# Editing a helical minibinder against ribosome-binding factor A

Target, ribosome-binding factor A from Alphaproteobacteria: MVNNFDYKINSKSKNNSTKSQRQLRVGEELRHLISNALLRESFYDQIIENNTITVTEVNVSPDLKNAKVYIMPLGGENKLEVLDSLNKSNGRIKKLISSNINLRQIPKLQFKIDETFEYAKKIENILQKIKK

Starting binder, 73 residues: HEEEEEEEEEEEEKERYIKMLEFLLKEYQEAQKELFEAVKSGSSVVPDDVNKAYRNAFKKLKKALKKLEKFEQ

Computed backbone of the complex, before any changes:
């Protein structure tokens, strides 16, 4: 019955006016292209080949020259090894996606770990401590 | 006594925050489960709507957690 949170976050999920529709479109296109490359192509790298790597978000800079690529290995294991292997394969990934993207310039890719996937355990621990 | 009333108000506010966090955590876990099921189906490309729902649930939970840290002292 009671939603008496005066400080309740009343913000809608909305497109931030600081990102253009082109940034958003390019980011989503890159997410799909990079995901397909990781799934379907050979990298001759056992770390990449033996892990299911999810691309969860791609943030493209306003000038479309840089892209932050957030990834997570399924199950959350080998995160640092996967990140290292992706950075070493950066050039091959750019080459694979360049044949399928309609851009004059492919953004520079910077791979980052998506830390959101294990956040639930952190919150459960905090709730357990607060409830005492 | 005024001290006792302040302690009761703080405890009630903390309880409201805890209930809000539990609700948001459940939404986040449900969105995460849907995302993992999409990935396990053999597609590494997470559907746009599933990924957006997961990200929105995470943002709400993170905001709520930051407000709660005010009560931890």
């Amino acid at each position: 019955m009671v939603n008496n949170f005066d400080y309740k976050i009343n913000s809608k999920s909305k497109n931030n006016s600081t990102k253009s529709q082109r940034q958003l479109r390019v980011g989503e296109e890159l997410r799909h292209l990079i995901s397909n490359a990781l799934l379907r192509e050979s990298f001759y790298d056992q770390i990449i080949e033996n892990n299911t790597i999810t691309v969860t978000e791609v943030n493209v800079s306003p000038d479309l020259k840089n892209a932050k690529v957030y990834i997570m290995p399924l199950g959350g294991e080998n995160k640092l090894e996967v990140l290292d292997s992706l950075n070493k394969s950066n050039g091959r990934i750019k080459k694979l996606i360049s044949s399928n993207i309609n851009l004059r310039q492919i953004p520079k890719l910077q791979f980052k770990i998506d830390e959101t996937f294990e956040y639930a355990k952190k919150i459960e621990n905090i709730l357990q401590k607060i409830k005492k | 006594h005024e001290e006792e009333e302040e302690e009761e108000e703080e405890e009630e506010e903390k309880e409201r925050y805890i209930k809000m966090l539990e609700f948001l955590l459940k939404e986040y876990q449900e969105a995460q489960k849907e995302l993992f099921e999409a990935v396990k189906s053999g597609s590494s490309v997470v559907p746009d709507d599933v990924n957006k729902a997961y990200r929105n649930a995470f943002k709400k939970l993170k905001k709520a957690l930051k407000k709660l840290e005010k009560f931890e002292q």

The site combines a target helix running from Thr116 to Lys131, another bearing Arg31 and His32, and strands and loops around Thr54 and Leu74. The binder meets it with two helices and their connecting loop.

All structures and binding effects here are computed estimates, untested by experiment. Each variant is compared with the parent sequence, meaning the best design so far. Edits always refer to binder residues.

## R55L

Would you keep the R55L variant or drop it?

Prediction: Either way; binding barely shifts, so the parent sequence stays. In binder helix 2, Arg55 forms a salt bridge with target Glu57. Leucine keeps only the packing against that residue, suggesting that the charge pair is dispensable.

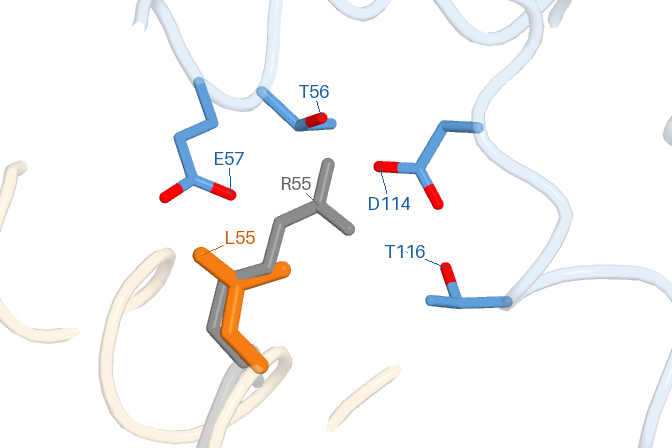
R55L near target Thr56 and Glu57, with the old side chain gray, the new one orange and target residues blue. The close-ups each come from a single predicted structure, whose polar contacts are dashed; only those that persist from model to model count as bonds in the text.

## Q29H + Y54R

Consider Q29H + Y54R. Does it raise, lower or preserve predicted binding?

Prediction: It roughly preserves it, and neither edit is retained. In helix 1, histidine inherits glutamine's hydrogen bond to target Glu124. In helix 2, arginine keeps tyrosine's hydrogen bond to target Thr116 and adds a salt bridge to Asp114, but some binder contacts elsewhere lapse.

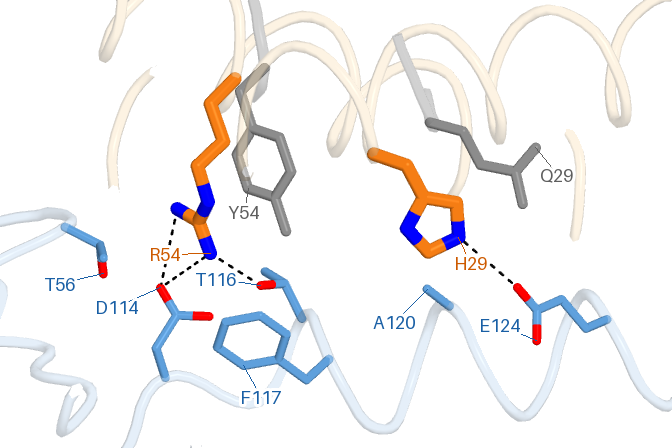
Q29H + Y54R with target Asp114, Thr116 and Glu124.

## Q32D + F58L

Does Q32D + F58L reduce the binder's predicted affinity?

Prediction: Yes, affinity seems to decrease, and the pair is discarded. In the parent sequence, Gln32 hydrogen-bonds to the backbone of target Phe117, while Phe58 rests on target Thr116 and Tyr119. Smaller replacements might fall short of these partners, but the variant cannot be placed reliably enough to tell.

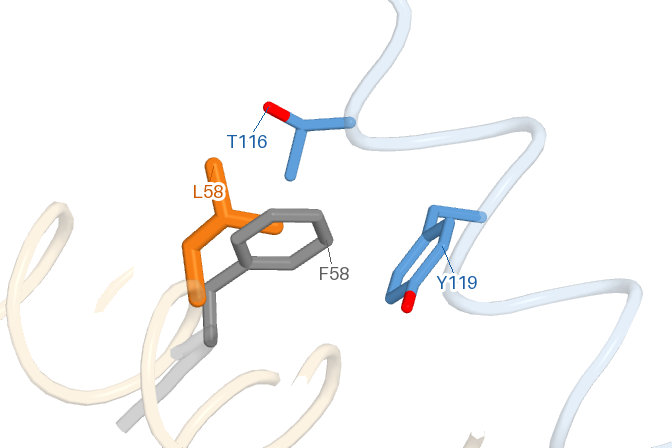
F58L beside target Thr116 and Tyr119.

## V39M

Would you keep the V39M variant or drop it?

Prediction: Keep it; binding improves, making this the parent sequence. Late in helix 1, valine touches only target Leu74. Methionine also reaches Thr52, Ile53, Thr54 and Pro73, and the binder shifts position. Its long, flexible, nonpolar side chain probably fills this patch better.

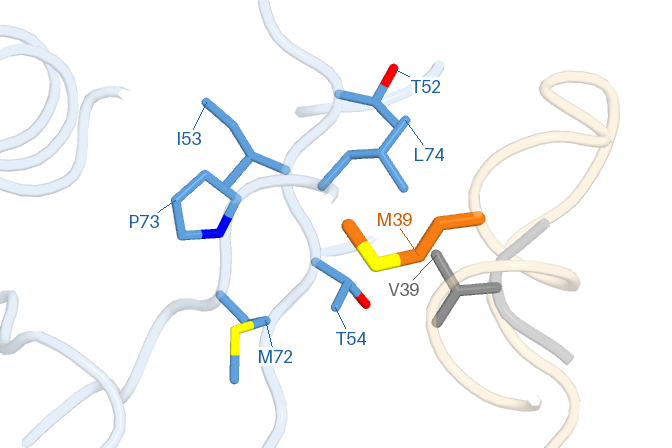
V39M among target Thr52, Ile53, Thr54, Pro73 and Leu74.

## Y28H + F36L

Consider Y28H + F36L. Does predicted binding rise, fall or hold?

Prediction: It falls, so the parent sequence stands. Both helix 1 side chains shrink. Tyr28 hydrogen-bonds to target Thr116 and packs against it and Ala120, whereas histidine only grazes them. Phe36 covers target Met72, Leu74 and Gly75; leucine retains just Leu74. Either loss could matter.

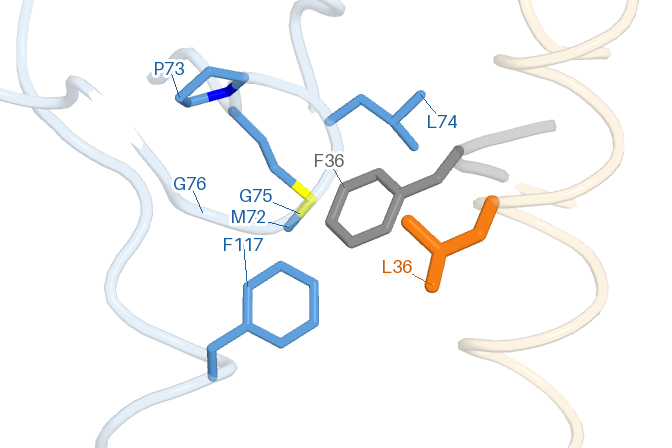
F36L near target Met72, Leu74 and Gly75.

## I18T + V45R

Does I18T + V45R weaken predicted binding?

Prediction: No, affinity seems steady, and the parent sequence is unchanged. Threonine maintains the contact that helix 1's Ile18 makes with target Ile130. In the binder loop, arginine still meets target Ser35 and trades Asn36 for His32. Both positions appear to tolerate more polar residues.

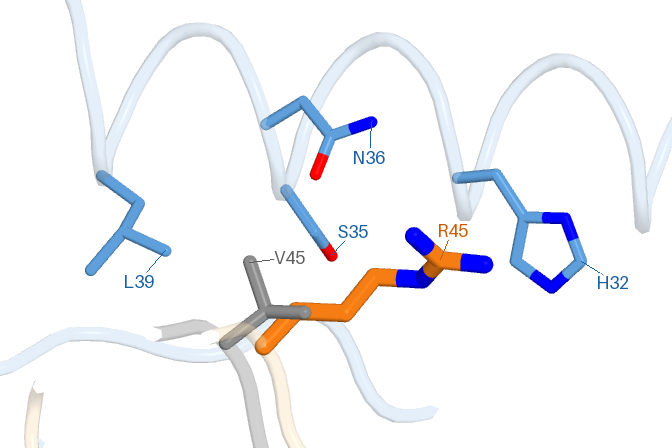
V45R beside target His32, Ser35 and Asn36.

## L21E + R55P

Would you keep the L21E + R55P variant or drop it?

Prediction: Drop it; binding suffers badly. No dependable bound arrangement emerges. Glutamate puts a charge where binder Leu21 lay against the hydrophobic target Leu127, and proline may distort helix 2. Losing the salt bridge to target Glu57 is an unlikely explanation, since R55L tolerates that.

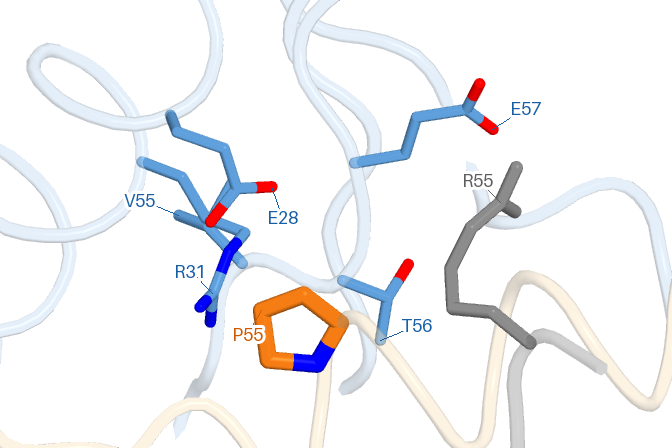
R55P laid onto the parent sequence's pose, near target Glu28, Arg31 and Glu57.

## K66E

Consider K66E. Does it raise, lower or preserve predicted binding?

Prediction: It preserves it, and the edit is left behind. Neither lysine nor glutamate at this helix 2 position touches the target consistently, which probably explains why reversing the charge matters so little.

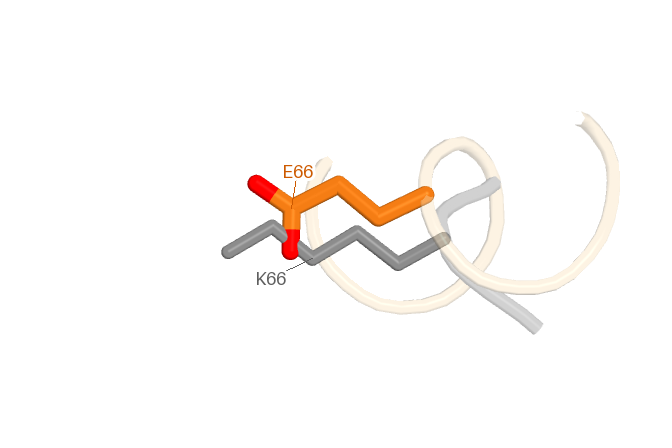
K66E, with no target residue close enough to draw.

## M39L

Does M39L reduce the binder's predicted affinity?

Prediction: Yes, affinity seems to decrease, so methionine stays. Leucine holds target Thr52 and Thr54 but loses Ile53, Pro73 and Leu74. Hydrophobicity alone appears insufficient: like valine, branched leucine lacks methionine's reach.

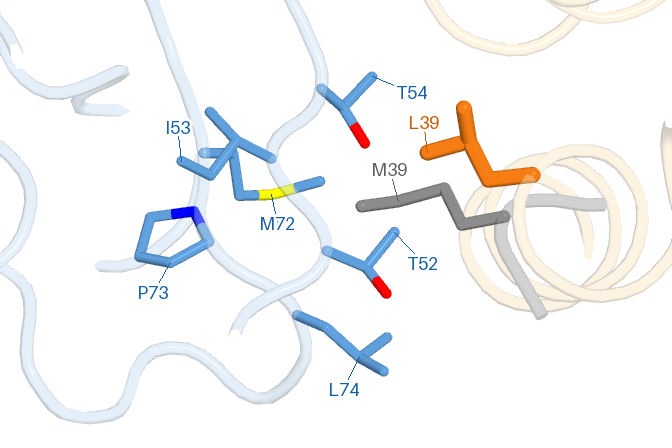
M39L among target Thr52, Ile53, Thr54, Pro73 and Leu74.

## E22D + F36N

Would you keep the E22D + F36N variant or drop it?

Prediction: Drop it; binding weakens. In helix 1, aspartate preserves glutamate's salt bridge to target Lys131 but no longer reaches Leu127. Small, polar asparagine gives up phenylalanine's contacts with target Met72 and Gly75, keeping Leu74. That resembles F36L, although neither edit is tested alone.

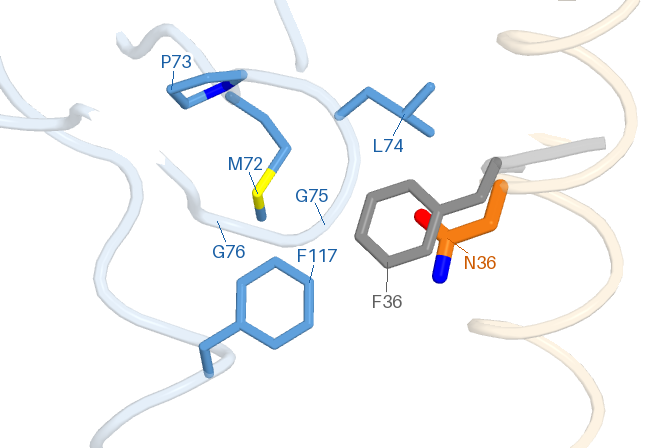
F36N near target Met72, Leu74 and Gly75.

## F36Y + Y54T

Consider F36Y + Y54T. Does predicted binding rise, fall or hold?

Prediction: It falls sharply, and the pair is rejected. Binder Tyr54 lies on target Thr56, Met72 and Thr116 and hydrogen-bonds to Asp114 and Thr116; threonine, probably too short, makes no lasting contact. Tyrosine at 36 keeps only target Leu74 despite retaining a ring, and binder Met39 loses part of its patch.

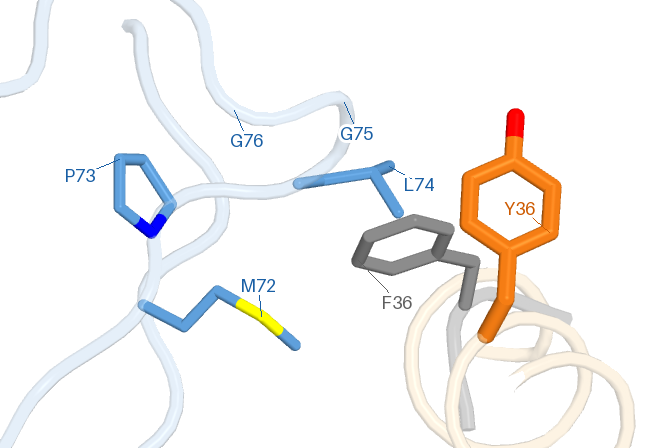
F36Y near target Met72, Leu74 and Gly75.

## E22D + L65F

Does E22D + L65F weaken predicted binding?

Prediction: No, affinity seems to increase, and both edits enter the parent sequence. Aspartate again keeps target Lys131 and loses Leu127. In helix 2, phenylalanine retains leucine's contacts with target Tyr119 and Ile123 and exchanges Lys122 for Ile126. A broad ring plausibly suits this hydrophobic face, though its contribution is not isolated.

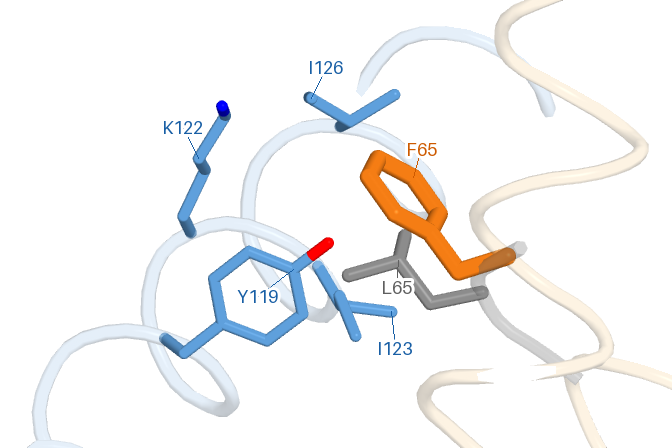
L65F against target Tyr119, Lys122, Ile123 and Ile126.

## Y54E + F58W

Would you keep the Y54E + F58W variant or drop it?

Prediction: Either way; binding hardly moves, so the parent sequence remains. Glutamate replaces tyrosine's packing on target Thr116 with a hydrogen bond. Tryptophan covers target Thr116 and Tyr119 as phenylalanine does and adds Ala120. The larger ring appears to fit, with no net gain for the pair.

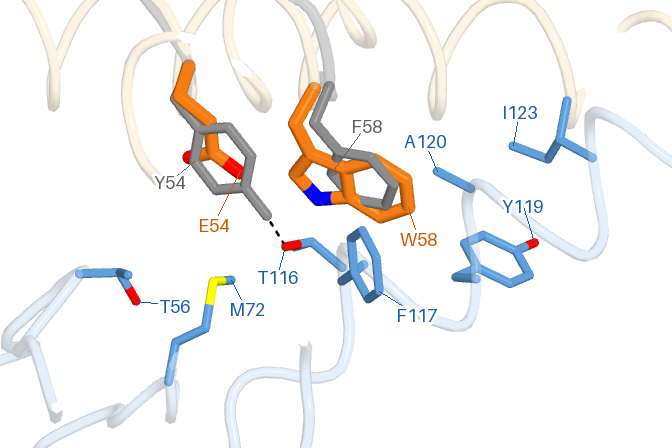
Y54E + F58W with target Thr116, Tyr119 and Ala120.

## L21V + L61I

Consider L21V + L61I. Does it raise, lower or preserve predicted binding?

Prediction: It lowers it, so both leucines stay. Position 21 still meets target Leu127, and position 61 still meets target Ile123, leaving the decline unexplained by contacts. One possibility is that valine and isoleucine, which branch near the backbone, suit the binder's helices less well.

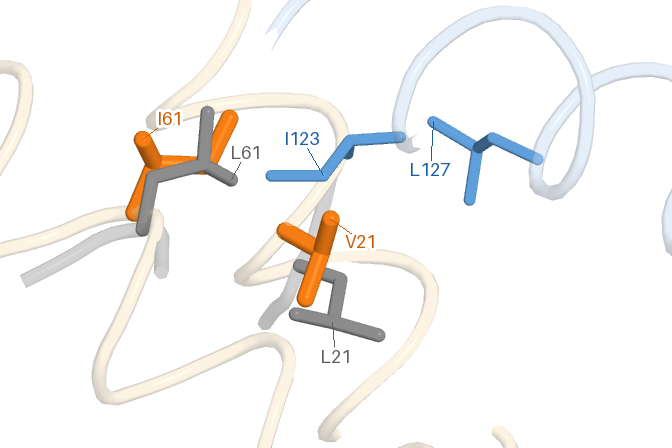
L21V + L61I beside target Ile123 and Leu127.

## D22L + M39R

Does D22L + M39R reduce the binder's predicted affinity?

Prediction: Yes, affinity seems to drop steeply, and the variant is set aside. Leucine exchanges the salt bridge to target Lys131 for packing on Leu127. Arginine touches target Thr52 and hydrogen-bonds to Ile53's backbone but loses methionine's contacts with Thr54, Pro73 and Leu74. Its charge may suit that patch poorly, though either edit could be costly.

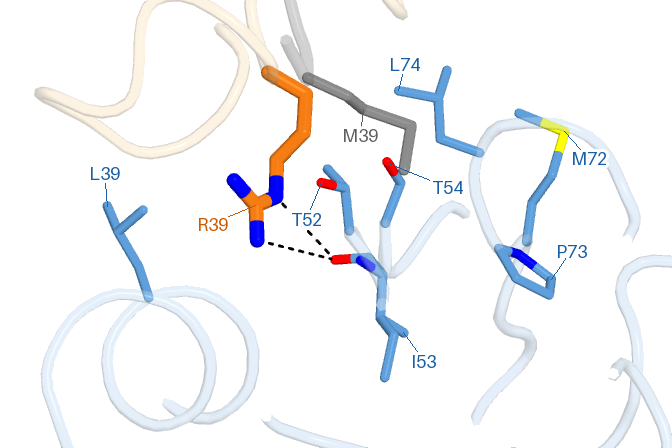
M39R near target Thr52, Ile53, Thr54 and Leu74.

## N51F + Y54V

Would you keep the N51F + Y54V variant or drop it?

Prediction: Drop it; binding suffers. In helix 2, phenylalanine adds packing on target Thr54 but cannot reproduce asparagine's hydrogen bond to the backbone of target Thr56. Valine loses tyrosine's contact with target Thr116 and, like threonine before it, finds no stable partner. Both losses may contribute.

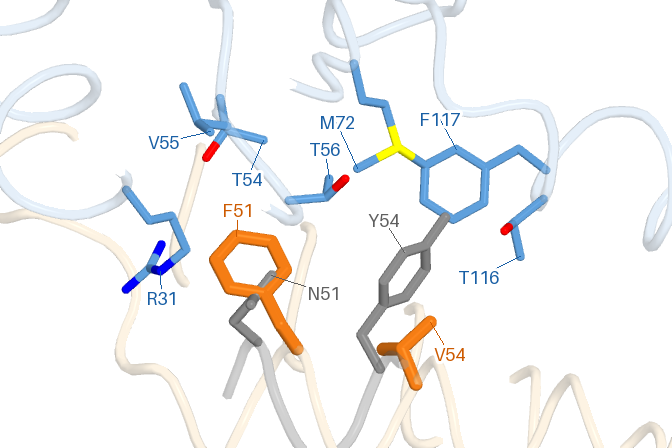
N51F + Y54V with target Arg31, Thr54, Thr56 and Thr116.

## Q29F + F36K

Consider Q29F + F36K. Does predicted binding rise, fall or hold?

Prediction: It rises, and both edits are carried forward. Gln29 now only brushes target Glu124, whereas phenylalanine spreads across Phe117, Ala120, Lys121 and Glu124. Lysine at 36 gives up target Gly75 and Phe117 but still packs on Met72 and Leu74, adding a hydrogen bond to Leu74's backbone. Its long carbon chain may partly substitute for the ring. The gain cannot be assigned to either edit alone.

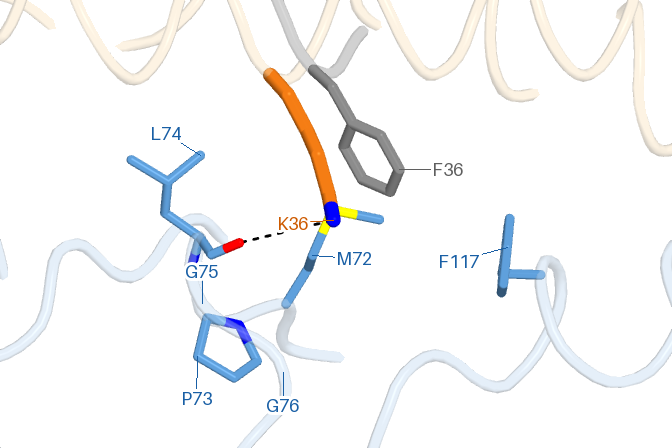
F36K beside target Met72, Leu74, Gly75 and Phe117.

## The resulting design

The best design carries E22D + Q29F + F36K + V39M + L65F. It is predicted to bind far better than the starting binder, with a confidently modeled interface.

Final sequence: HEEEEEEEEEEEEKERYIKMLDFLLKEYFEAQKELKEAMKSGSSVVPDDVNKAYRNAFKKLKKAFKKLEKFEQ

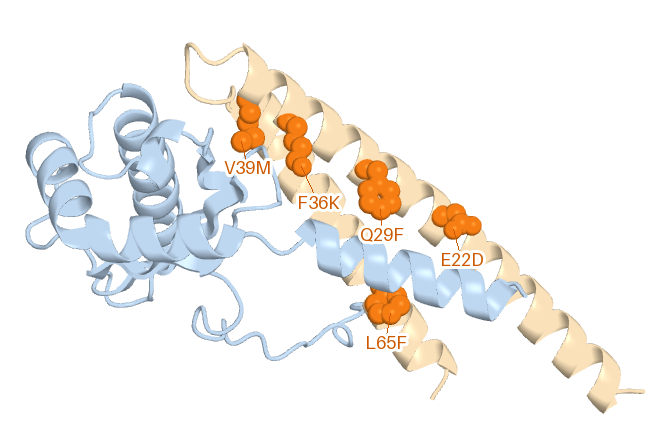
The final complex, with the target pale blue, the binder pale orange and side chains that differ from the start as orange spheres.

## What this target wants

The predictions favor broad nonpolar coverage of the target helix from Thr116 to Lys131. The binder supplies aromatic rings at 28, 29, 58 and 65 and leucines at 21, 25 and 61, with an acidic residue at 22 facing target Lys131.

The clearest single-edit preference is methionine at binder position 39, spanning the patch from target Thr52 to Leu74. Nearby, phenylalanine and lysine at 36 both reach target Met72 and Leu74; leucine, asparagine and tyrosine miss Met72 and appear only in variants predicted to bind less well. Binder position 54 seems to need a polar side chain long enough to reach target Thr116, such as tyrosine, arginine or glutamate, while Asn51 supplies a hydrogen bond to the target backbone.

Binder positions 18, 45, 55 and 66 appear more forgiving. The predictions disfavor valine or leucine at 39 and, less certainly because the edits come in pairs, arginine at 39, short side chains at 54, smaller ones at 28, 32 or 58, charge at 21, branching near the backbone at 21 or 61, and proline within helix 2.